User: A tryptophan sits on one of the strands lining this site, on a DUF1080 domain-containing protein from Bacteroidota. How does this 78-residue minibinder meet it?

Target: DKEYGYLATDKQFKDFELTVQFKQEANGNSGVFFHSSLEGTKITGWQAEVAPPGLHTGGIYESYGRGWLIQPDKEKEQYLKMGEWNTMKVRVVGDQVTTWLNGHEMITLKDEKIGAADGQIALQIHSGGGIKVRWKNIKISPAKS

Starting binder: MILTVVLPGAKERIVIEANAPENGPVEEIREDGDRYQLIIERRRDKDGNLVRLRIKVKEDEDDPDTIEIDEVEYENLR

Structure prediction before any mutation:
């Protein structure tokens, strides 16, 4: 539990659109959390995964809950540029979540629990074991509906 | 704008209050006509490793509900 570090908004978001650039070094694993609650060093909520090739970048995982809700189709793994700057977009409006990687839609998910929630947005900035992911150009806006 | 940083194994939070005039030592920088706050924190984590956290936050947003962070870097200094 205590081996993870986060950068989180205090502001709560329900419907939102987020863009961010990330670059994985070595076999970096991280995530973009949303509708989440950071209490101490524990974050509960959902994340758009950032993972090494073949490990479902752009998929949606429910932390301390249901686990994987959706993983991208295998052929979409080609859109991850390991070791280079990637652009991820996450849009949550109502109960629908969409992620994009480098302009390519990775998943679309309709989920009642996500739709009923709101919460913090967070980036995992550290995990134990020396995994490193760099982040830049983060923009978070409420989505109009 | 308030951002929270939680370091691994730490019981305490680092609270960053961007765009507030009473913030501590925060370097203001300009790039392409935009203003940014640069926050650099160096500290030892629970295991004694020296780490640096560097965050660059854009000021003066046209939309006050939009958060824009240019740079986040977390680095062991060894």
């Amino acid at each position: 539990d205590k081996e993870y570090g986060y950068l989180a908004t205090d502001k709560q978001f329900k419907d939102f659109e987020l863009t961010v650039q990330f670059k994985q070094e070595a076999n970096g694993n991280s995530g973009v959390f949303f509708h989440s609650s950071l209490e101490g060093t524990k974050i509960t909520g959902w994340q758009a995964e950032v993972a090494p090739p073949g490990l479902h970048t752009g998929g949606i995982y429910e932390s301390y809950g249901r686990g994987w809700l959706i993983q991208p189709d295998k052929e979409k793994e080609q859109y991850l540029k390991m070791g280079e700057w990637n652009t991820m977009k996450v849009r949550v409006v109502g109960d629908q979540v969409t992620t994009w990687l480098n302009g390519h839609e990775m998943i679309t998910l309709k989920d009642e629990k996500i739709g009923a929630a709101d919460g913090q947005i967070a980036l995992q900035i550290h995990s134990g074991g020396g995994i490193k992911v760099r982040w830049k150009n983060i923009k978070i806006s409420p989505a109009k509906s | 704008m308030i951002l929270t940083v939680v370091l691994p194994g730490a019981k305490e939070r680092i609270v960053i209050e961007a765009n507030a005039p009473e913030n501590g030592p925060v370097e203001e920088i300009r790039e392409d006509g935009d203003r940014y706050q640069l926050i650099i924190e160096r500290r030892r984590d629970k295991d004694g490793n020296l780490v640096r956290l560097r965050i660059k936050v854009k000021e003066d947003e046209d939309d006050p509900d939009t958060i824009e962070i240019d740079e986040v870097e977390y680095e062991n200094l060894r």

Reply: Binder Val72 makes a backbone hydrogen bond with that residue, target Trp135. The binder's sixth strand pairs with the target from Trp135 to Ile140, and its first strand pairs with target Tyr6, Ala8 and Asp10. All structures and binding outcomes here are computed, not measured.

User: In the first trial, what does R13P/E17D do to binding strength?

Reply: Predicted strength increases, making this the best design so far. Binder Arg13 gives up a hydrogen bond to the backbone of target Leu38, and neither new residue makes steady contact, so the contacts don't explain the gain.

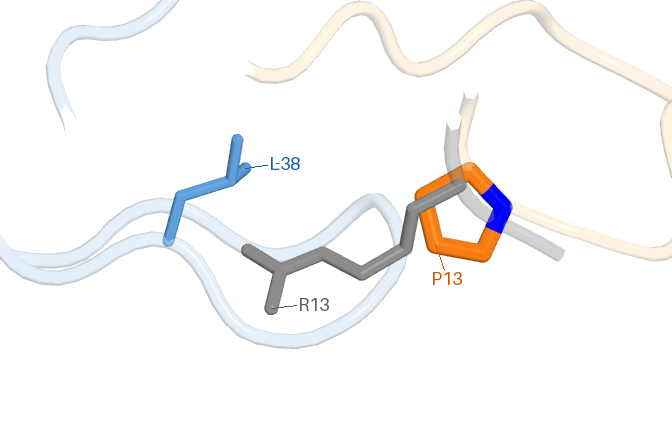
R13P near target Leu38, with the old side chain gray, the new one orange and target residues blue. Here and below, any dashes link polar atoms that lie close in one sampled model; only those that persist from model to model count as bonds in the text.

User: Does E59S/I69W weaken or strengthen the association?

Reply: Neither, in the prediction, so it is dropped. Binder Ile69 packs against target Ile138, whereas the bulkier tryptophan only grazes target Arg134 in a shifted pose. Position 59 makes no steady contact either way.

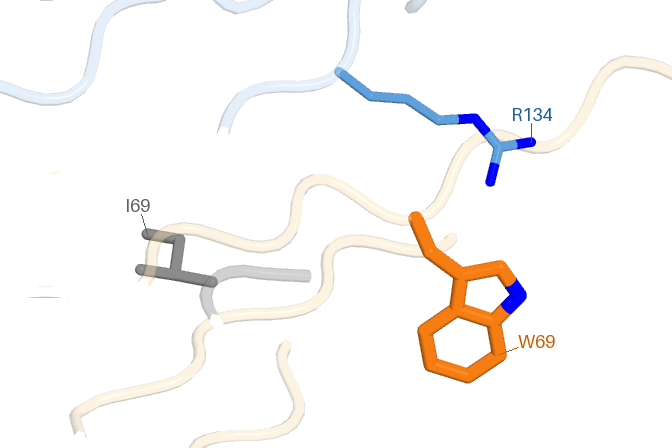
I69W and target Arg134, with the old binder laid onto the new pose.

User: Would M1L/P8L/G9P/D65S be a gain or a loss?

Reply: A predicted loss, and it is discarded. Binder Pro8 had rested against target Lys2 and Tyr4, but the variant cannot be placed with confidence. Removing one proline and adding another next door may distort the loop, though no swap is isolated.

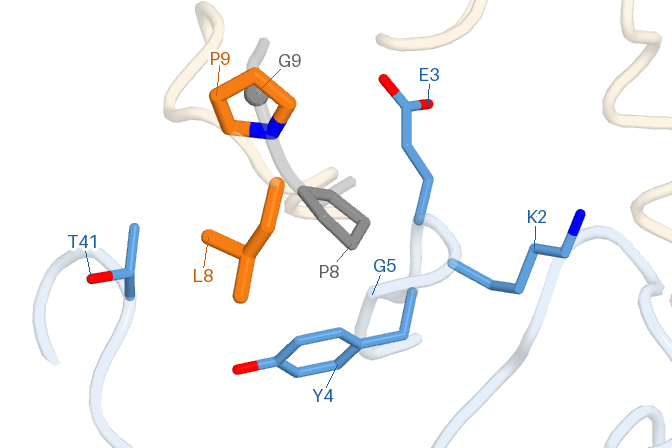
P8L/G9P with target Lys2, Glu3, Tyr4, Gly5 and Thr41.

User: How does V6M/Y74W look?

Reply: Unremarkable, with modelled binding about unchanged, so neither stays. Binder Met6 keeps the backbone bond to target Tyr6 but trades target Leu38 for other neighbours. The pose shifts, and binder Trp74 reaches target Thr9, Ile138 and Ile140 without net benefit.

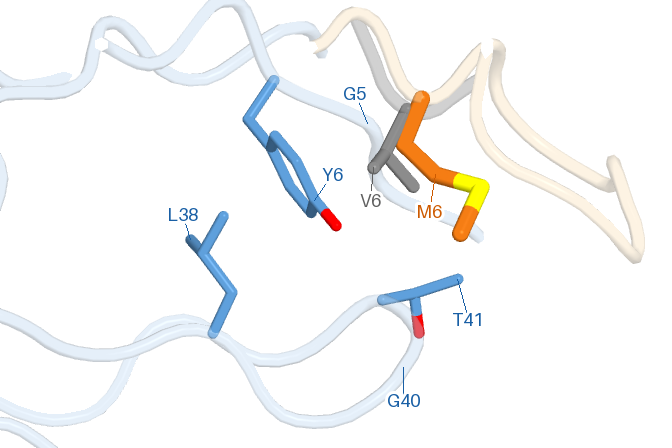
V6M with target Gly5, Tyr6, Leu38, Gly40 and Thr41.

User: Does V51A tighten or loosen the complex?

Reply: It tightens the modelled complex and is kept. Neither side chain steadily touches the target, so the effect is presumably indirect. Elsewhere, binder Ile67 gains packing against target Leu7, and binder Tyr74 against target Ile140.

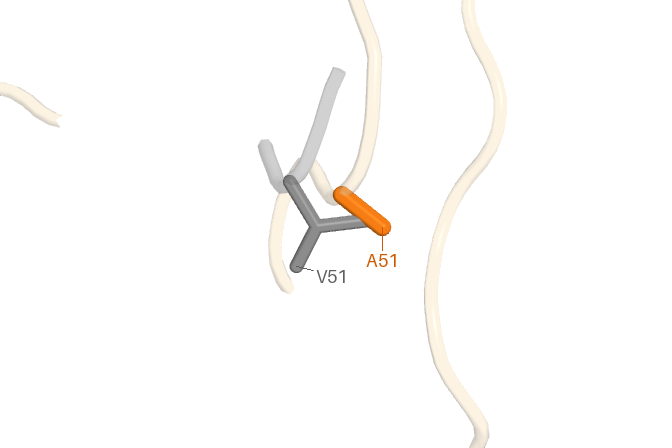
V51A, with no target residue close enough to draw.

User: What is the impact of E22K/R43Y?

Reply: Predicted binding strength increases, and both swaps carry forward. Binder Tyr43 brushes target His126, where arginine had no steady contact, while position 22 makes none. The pose shifts, letting binder Asp65 form a salt bridge with target Lys11, which may contribute.

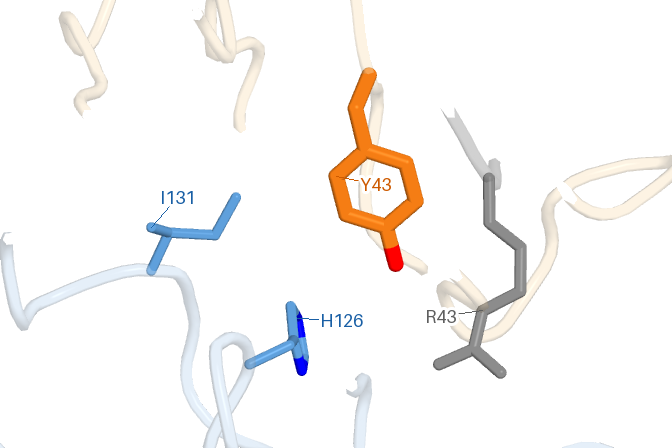
R43Y with target His126 and Ile131, the old binder laid onto the new pose.

User: Does D45E/I69Q/E71P/Y74F strengthen or weaken the association?

Reply: It weakens it greatly in the prediction and is rejected. The binder adopts a different pose, and its position 69 loses backbone bonds to target Asn137 and Ile138. Proline lacks an amide hydrogen and suits strands poorly, so binder Pro71 may disturb the pairing, but the swaps cannot be separated.

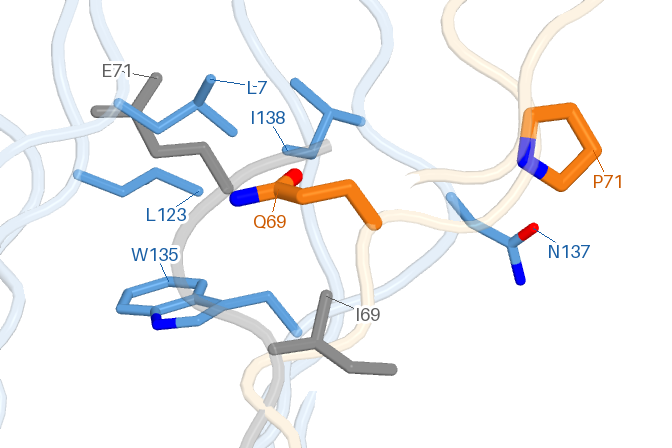
I69Q/E71P with target Leu7, Leu123, Trp135, Asn137 and Ile138, the old binder laid onto the new pose.

User: Is P8R/D70A/V72F/E73Q a gain or a loss?

Reply: A computed loss, so it is set aside. Binder Arg8 adds hydrogen bonds to target His126 and Gly129. However, the shifted binder loses its backbone bonds from positions 70 and 72 to target Asn137 and Trp135, plus its Glu73 salt bridge to target Arg134. Those losses probably outweigh the additions.

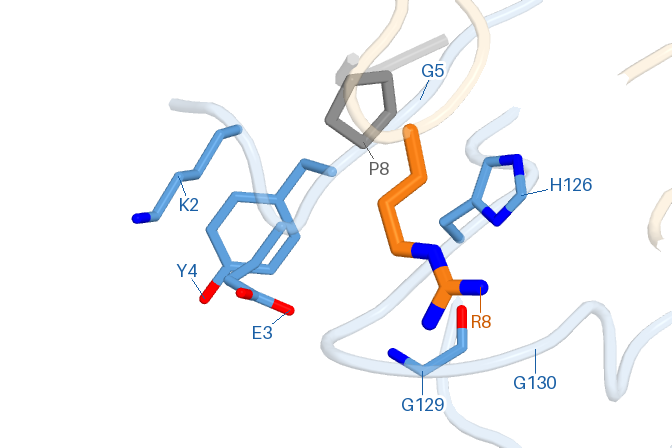
P8R with nearby target residues, including Glu3, His126 and Gly129.

User: How does T4L/P8S/D65W/I69Y look for binding?

Reply: Very poor; predicted binding deteriorates sharply, and nothing is kept. Binder Tyr69 packs among target Leu7, Leu123, Ile125, Trp135 and Ile138, but its backbone bonds vanish as the pose shifts. Uncharged binder Trp65 also forfeits the salt bridge to target Lys11.

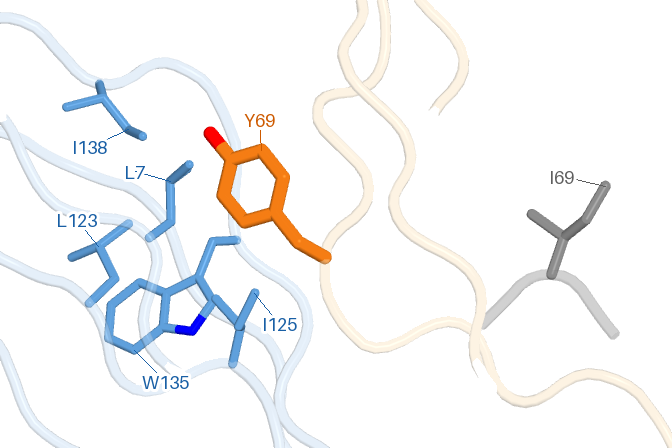
I69Y with target Leu7, Leu123, Ile125, Trp135 and Ile138.

User: Does D70E alone tighten or loosen the complex?

Reply: It loosens the modelled complex greatly and is dropped. The charge is the same, yet binder Glu70 loses the backbone bond to target Asn137 and only skims target Trp135. Binder Val6 also stops packing against target Tyr6.

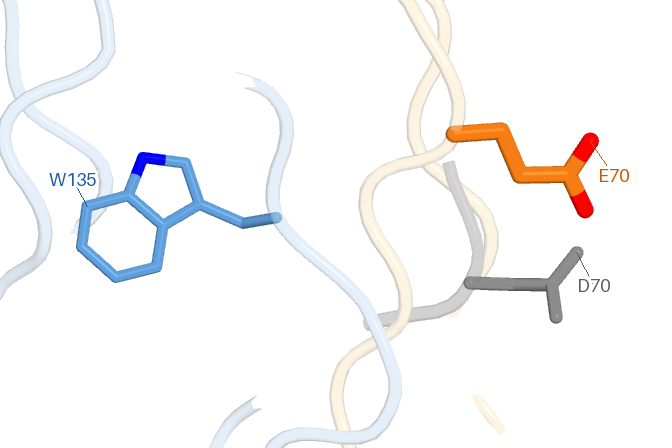
D70E and target Trp135, with the old binder laid onto the new pose.

User: What impact does D34N/D70E have?

Reply: Predicted strength falls steeply, so the pair is rejected. Binder position 34 has no steady contact. Binder Glu70 keeps its bond to target Asn137 this time, so that bond cannot explain both results. Both do lose binder Val6's packing against target Tyr6.

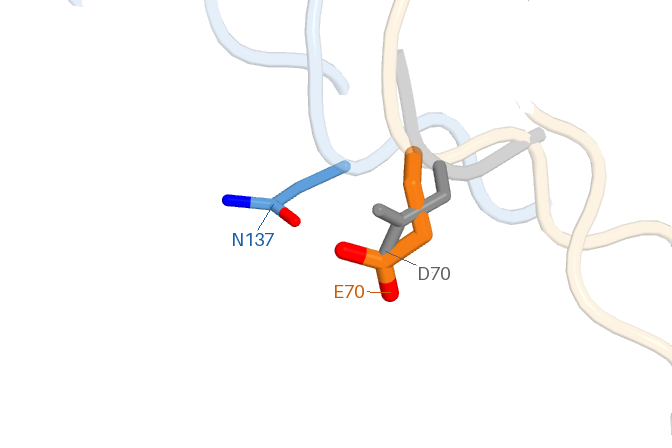
D70E beside target Asn137.

User: Does P8M/D70Y weaken or strengthen the association?

Reply: It is predicted to weaken it greatly and is discarded. Binder Met8 gains a backbone bond to target Tyr4 but leaves target Glu3 and His126. Binder Tyr70 still pairs with target Asn137. Perhaps more telling, binder Val6 and Val72 lose their packing against target Tyr6 and Trp135.

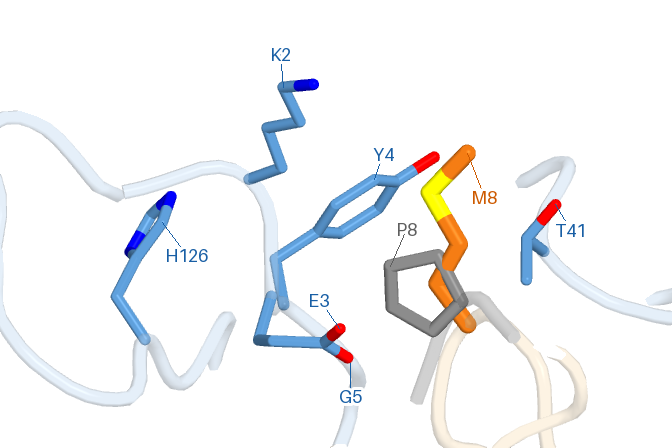
P8M with nearby target residues, including Glu3, Tyr4, Thr41 and His126.

User: Would I2K/T66E be a gain or a loss?

Reply: A predicted loss, and it is not kept. Binder Lys2 maintains the pairing with target Asp10. Binder position 66 leaves target Lys139 for a salt bridge with target Arg134, and binder Glu68 now pairs with target Trp135, suggesting the strand has slipped out of register.

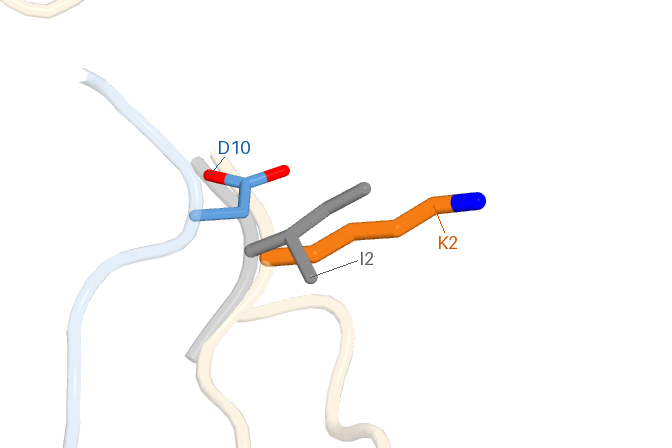
I2K beside target Asp10.

User: How does E73V/Y74F look?

Reply: Poor; computed binding deteriorates, and both are dropped. Valine cannot replace binder Glu73's salt bridge to target Arg134. Binder Phe74 gains packing against target Ile125, apparently too little to compensate, and binder Val6 again loses its packing against target Tyr6.

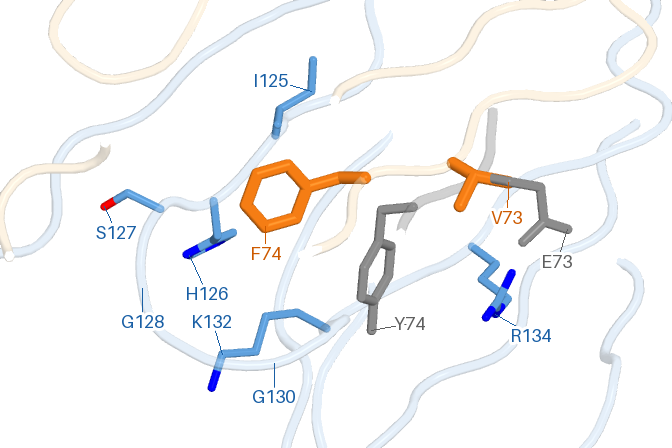
E73V/Y74F with nearby target residues, including Ile125, His126, Lys132 and Arg134.

User: Does E41L/K58R/D70E/R78N tighten or loosen the complex?

Reply: It tightens the modelled complex and becomes the best design so far. Binder Glu70 retains the backbone bond to target Asn137, and the other swapped positions make no steady contact. Binder Thr4 gains packing against target Leu38, and binder Pro8 against target Gly5 and Ser127. D70E's effect evidently depends on context, and no single swap earns the credit.

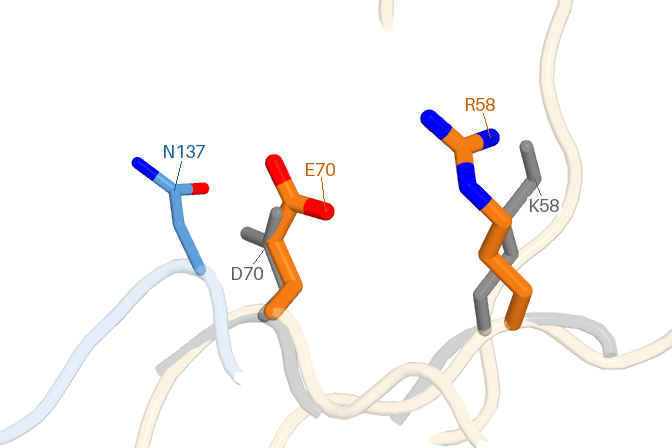
D70E/K58R with target Asn137.

User: What does D47A/I69Y do to binding strength?

Reply: Predicted strength drops sharply, so it is rejected. Binder Tyr69 keeps its strand pairing, but alanine removes binder Asp47's salt bridge to target Lys132 and hydrogen bond to target Gly129. Binder Tyr43, Asp45 and Lys46 also lose contacts along the target's His126 to Gly128 loop.

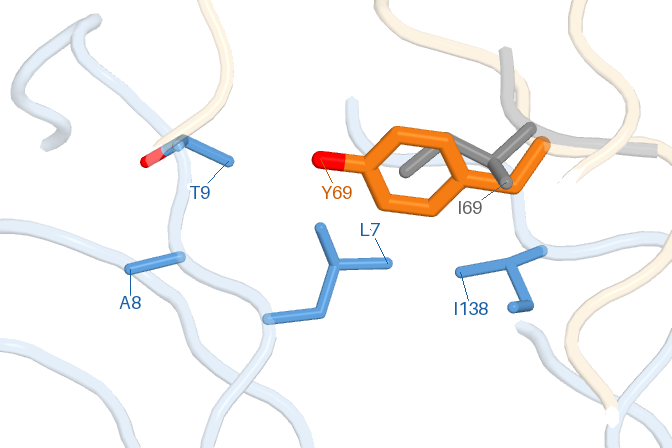
I69Y with target Leu7, Ala8, Thr9 and Ile138.

User: Does E12I strengthen or weaken the association?

Reply: It weakens it greatly in the prediction and is dropped. Both side chains only graze target Thr41, so local contacts don't explain it. Binder Tyr43, Asp45 and Lys46 lose the same loop contacts, suggesting an indirect effect.

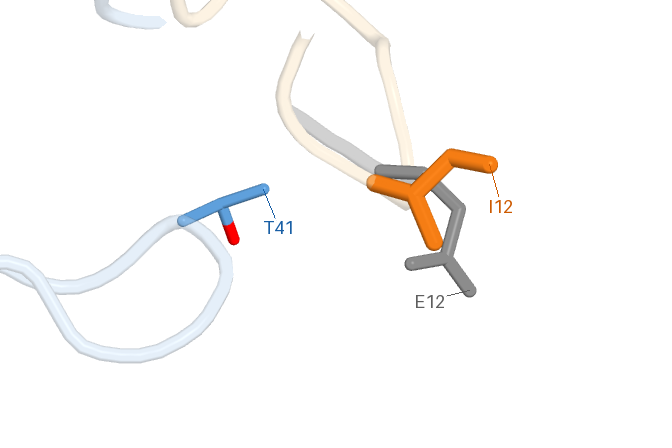
E12I beside target Thr41.

User: Is T66F/E73W a gain or a loss?

Reply: A large predicted loss, and it is discarded. The aromatic rings still pack against target Lys139 and Arg134, but binder Thr66's hydrogen bond to target Ser141 and binder Glu73's salt bridge to target Arg134 disappear. Those loop contacts go too.

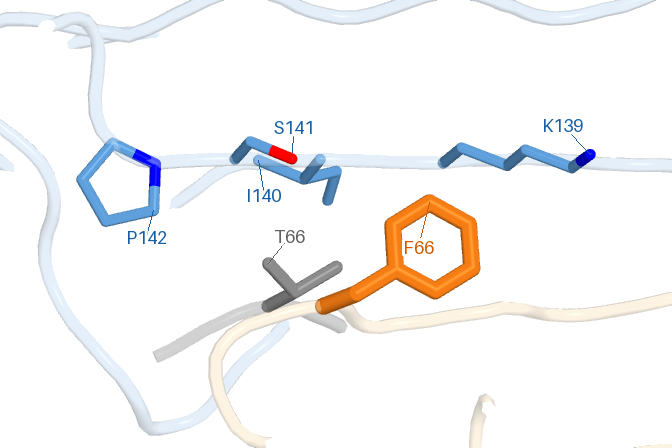
T66F with target Lys139, Ile140, Ser141 and Pro142.

User: Which design is best overall?

Reply: The one carrying R13P/E17D/E22K/E41L/R43Y/V51A/K58R/D70E/R78N. It is predicted to bind far better than the start, with a confidently modelled interface.

Final binder: MILTVVLPGAKEPIVIDANAPKNGPVEEIREDGDRYQLIILRYRDKDGNLARLRIKVREDEDDPDTIEIEEVEYENLN

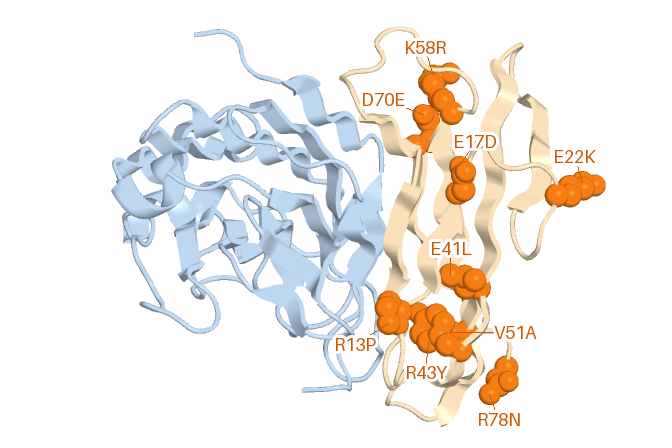
The final complex, target pale blue and binder pale orange, with side chains that differ from the start as orange spheres.

User: What does this target want from a binder?

Reply: The predictions favor two paired strands. Binder Ile2, Thr4 and Val6 bond through their backbones to target Asp10, Ala8 and Tyr6. Binder Ile67, Ile69, Glu70 and Val72 do likewise with target Ile140, Ile138, Asn137 and Trp135. Branched hydrophobic side chains suit binder positions 6, 67, 69 and 72, and larger ones tried at 6, 69 and 72 bring no predicted gain.

Around these strands, the predictions favor acidic binder residues at 47, 65 and 73, facing target Lys132, Lys11 and Arg134, and a hydroxyl at 66 for target Ser141. Binder Pro8, Tyr43, Asp45, Lys46 and Tyr74 hold the target loop around His126.

They disfavor variants that shift the strand register, put proline in the sixth strand, remove those salt bridges or release that loop. Most of these lessons come from combined swaps, so they remain inferences.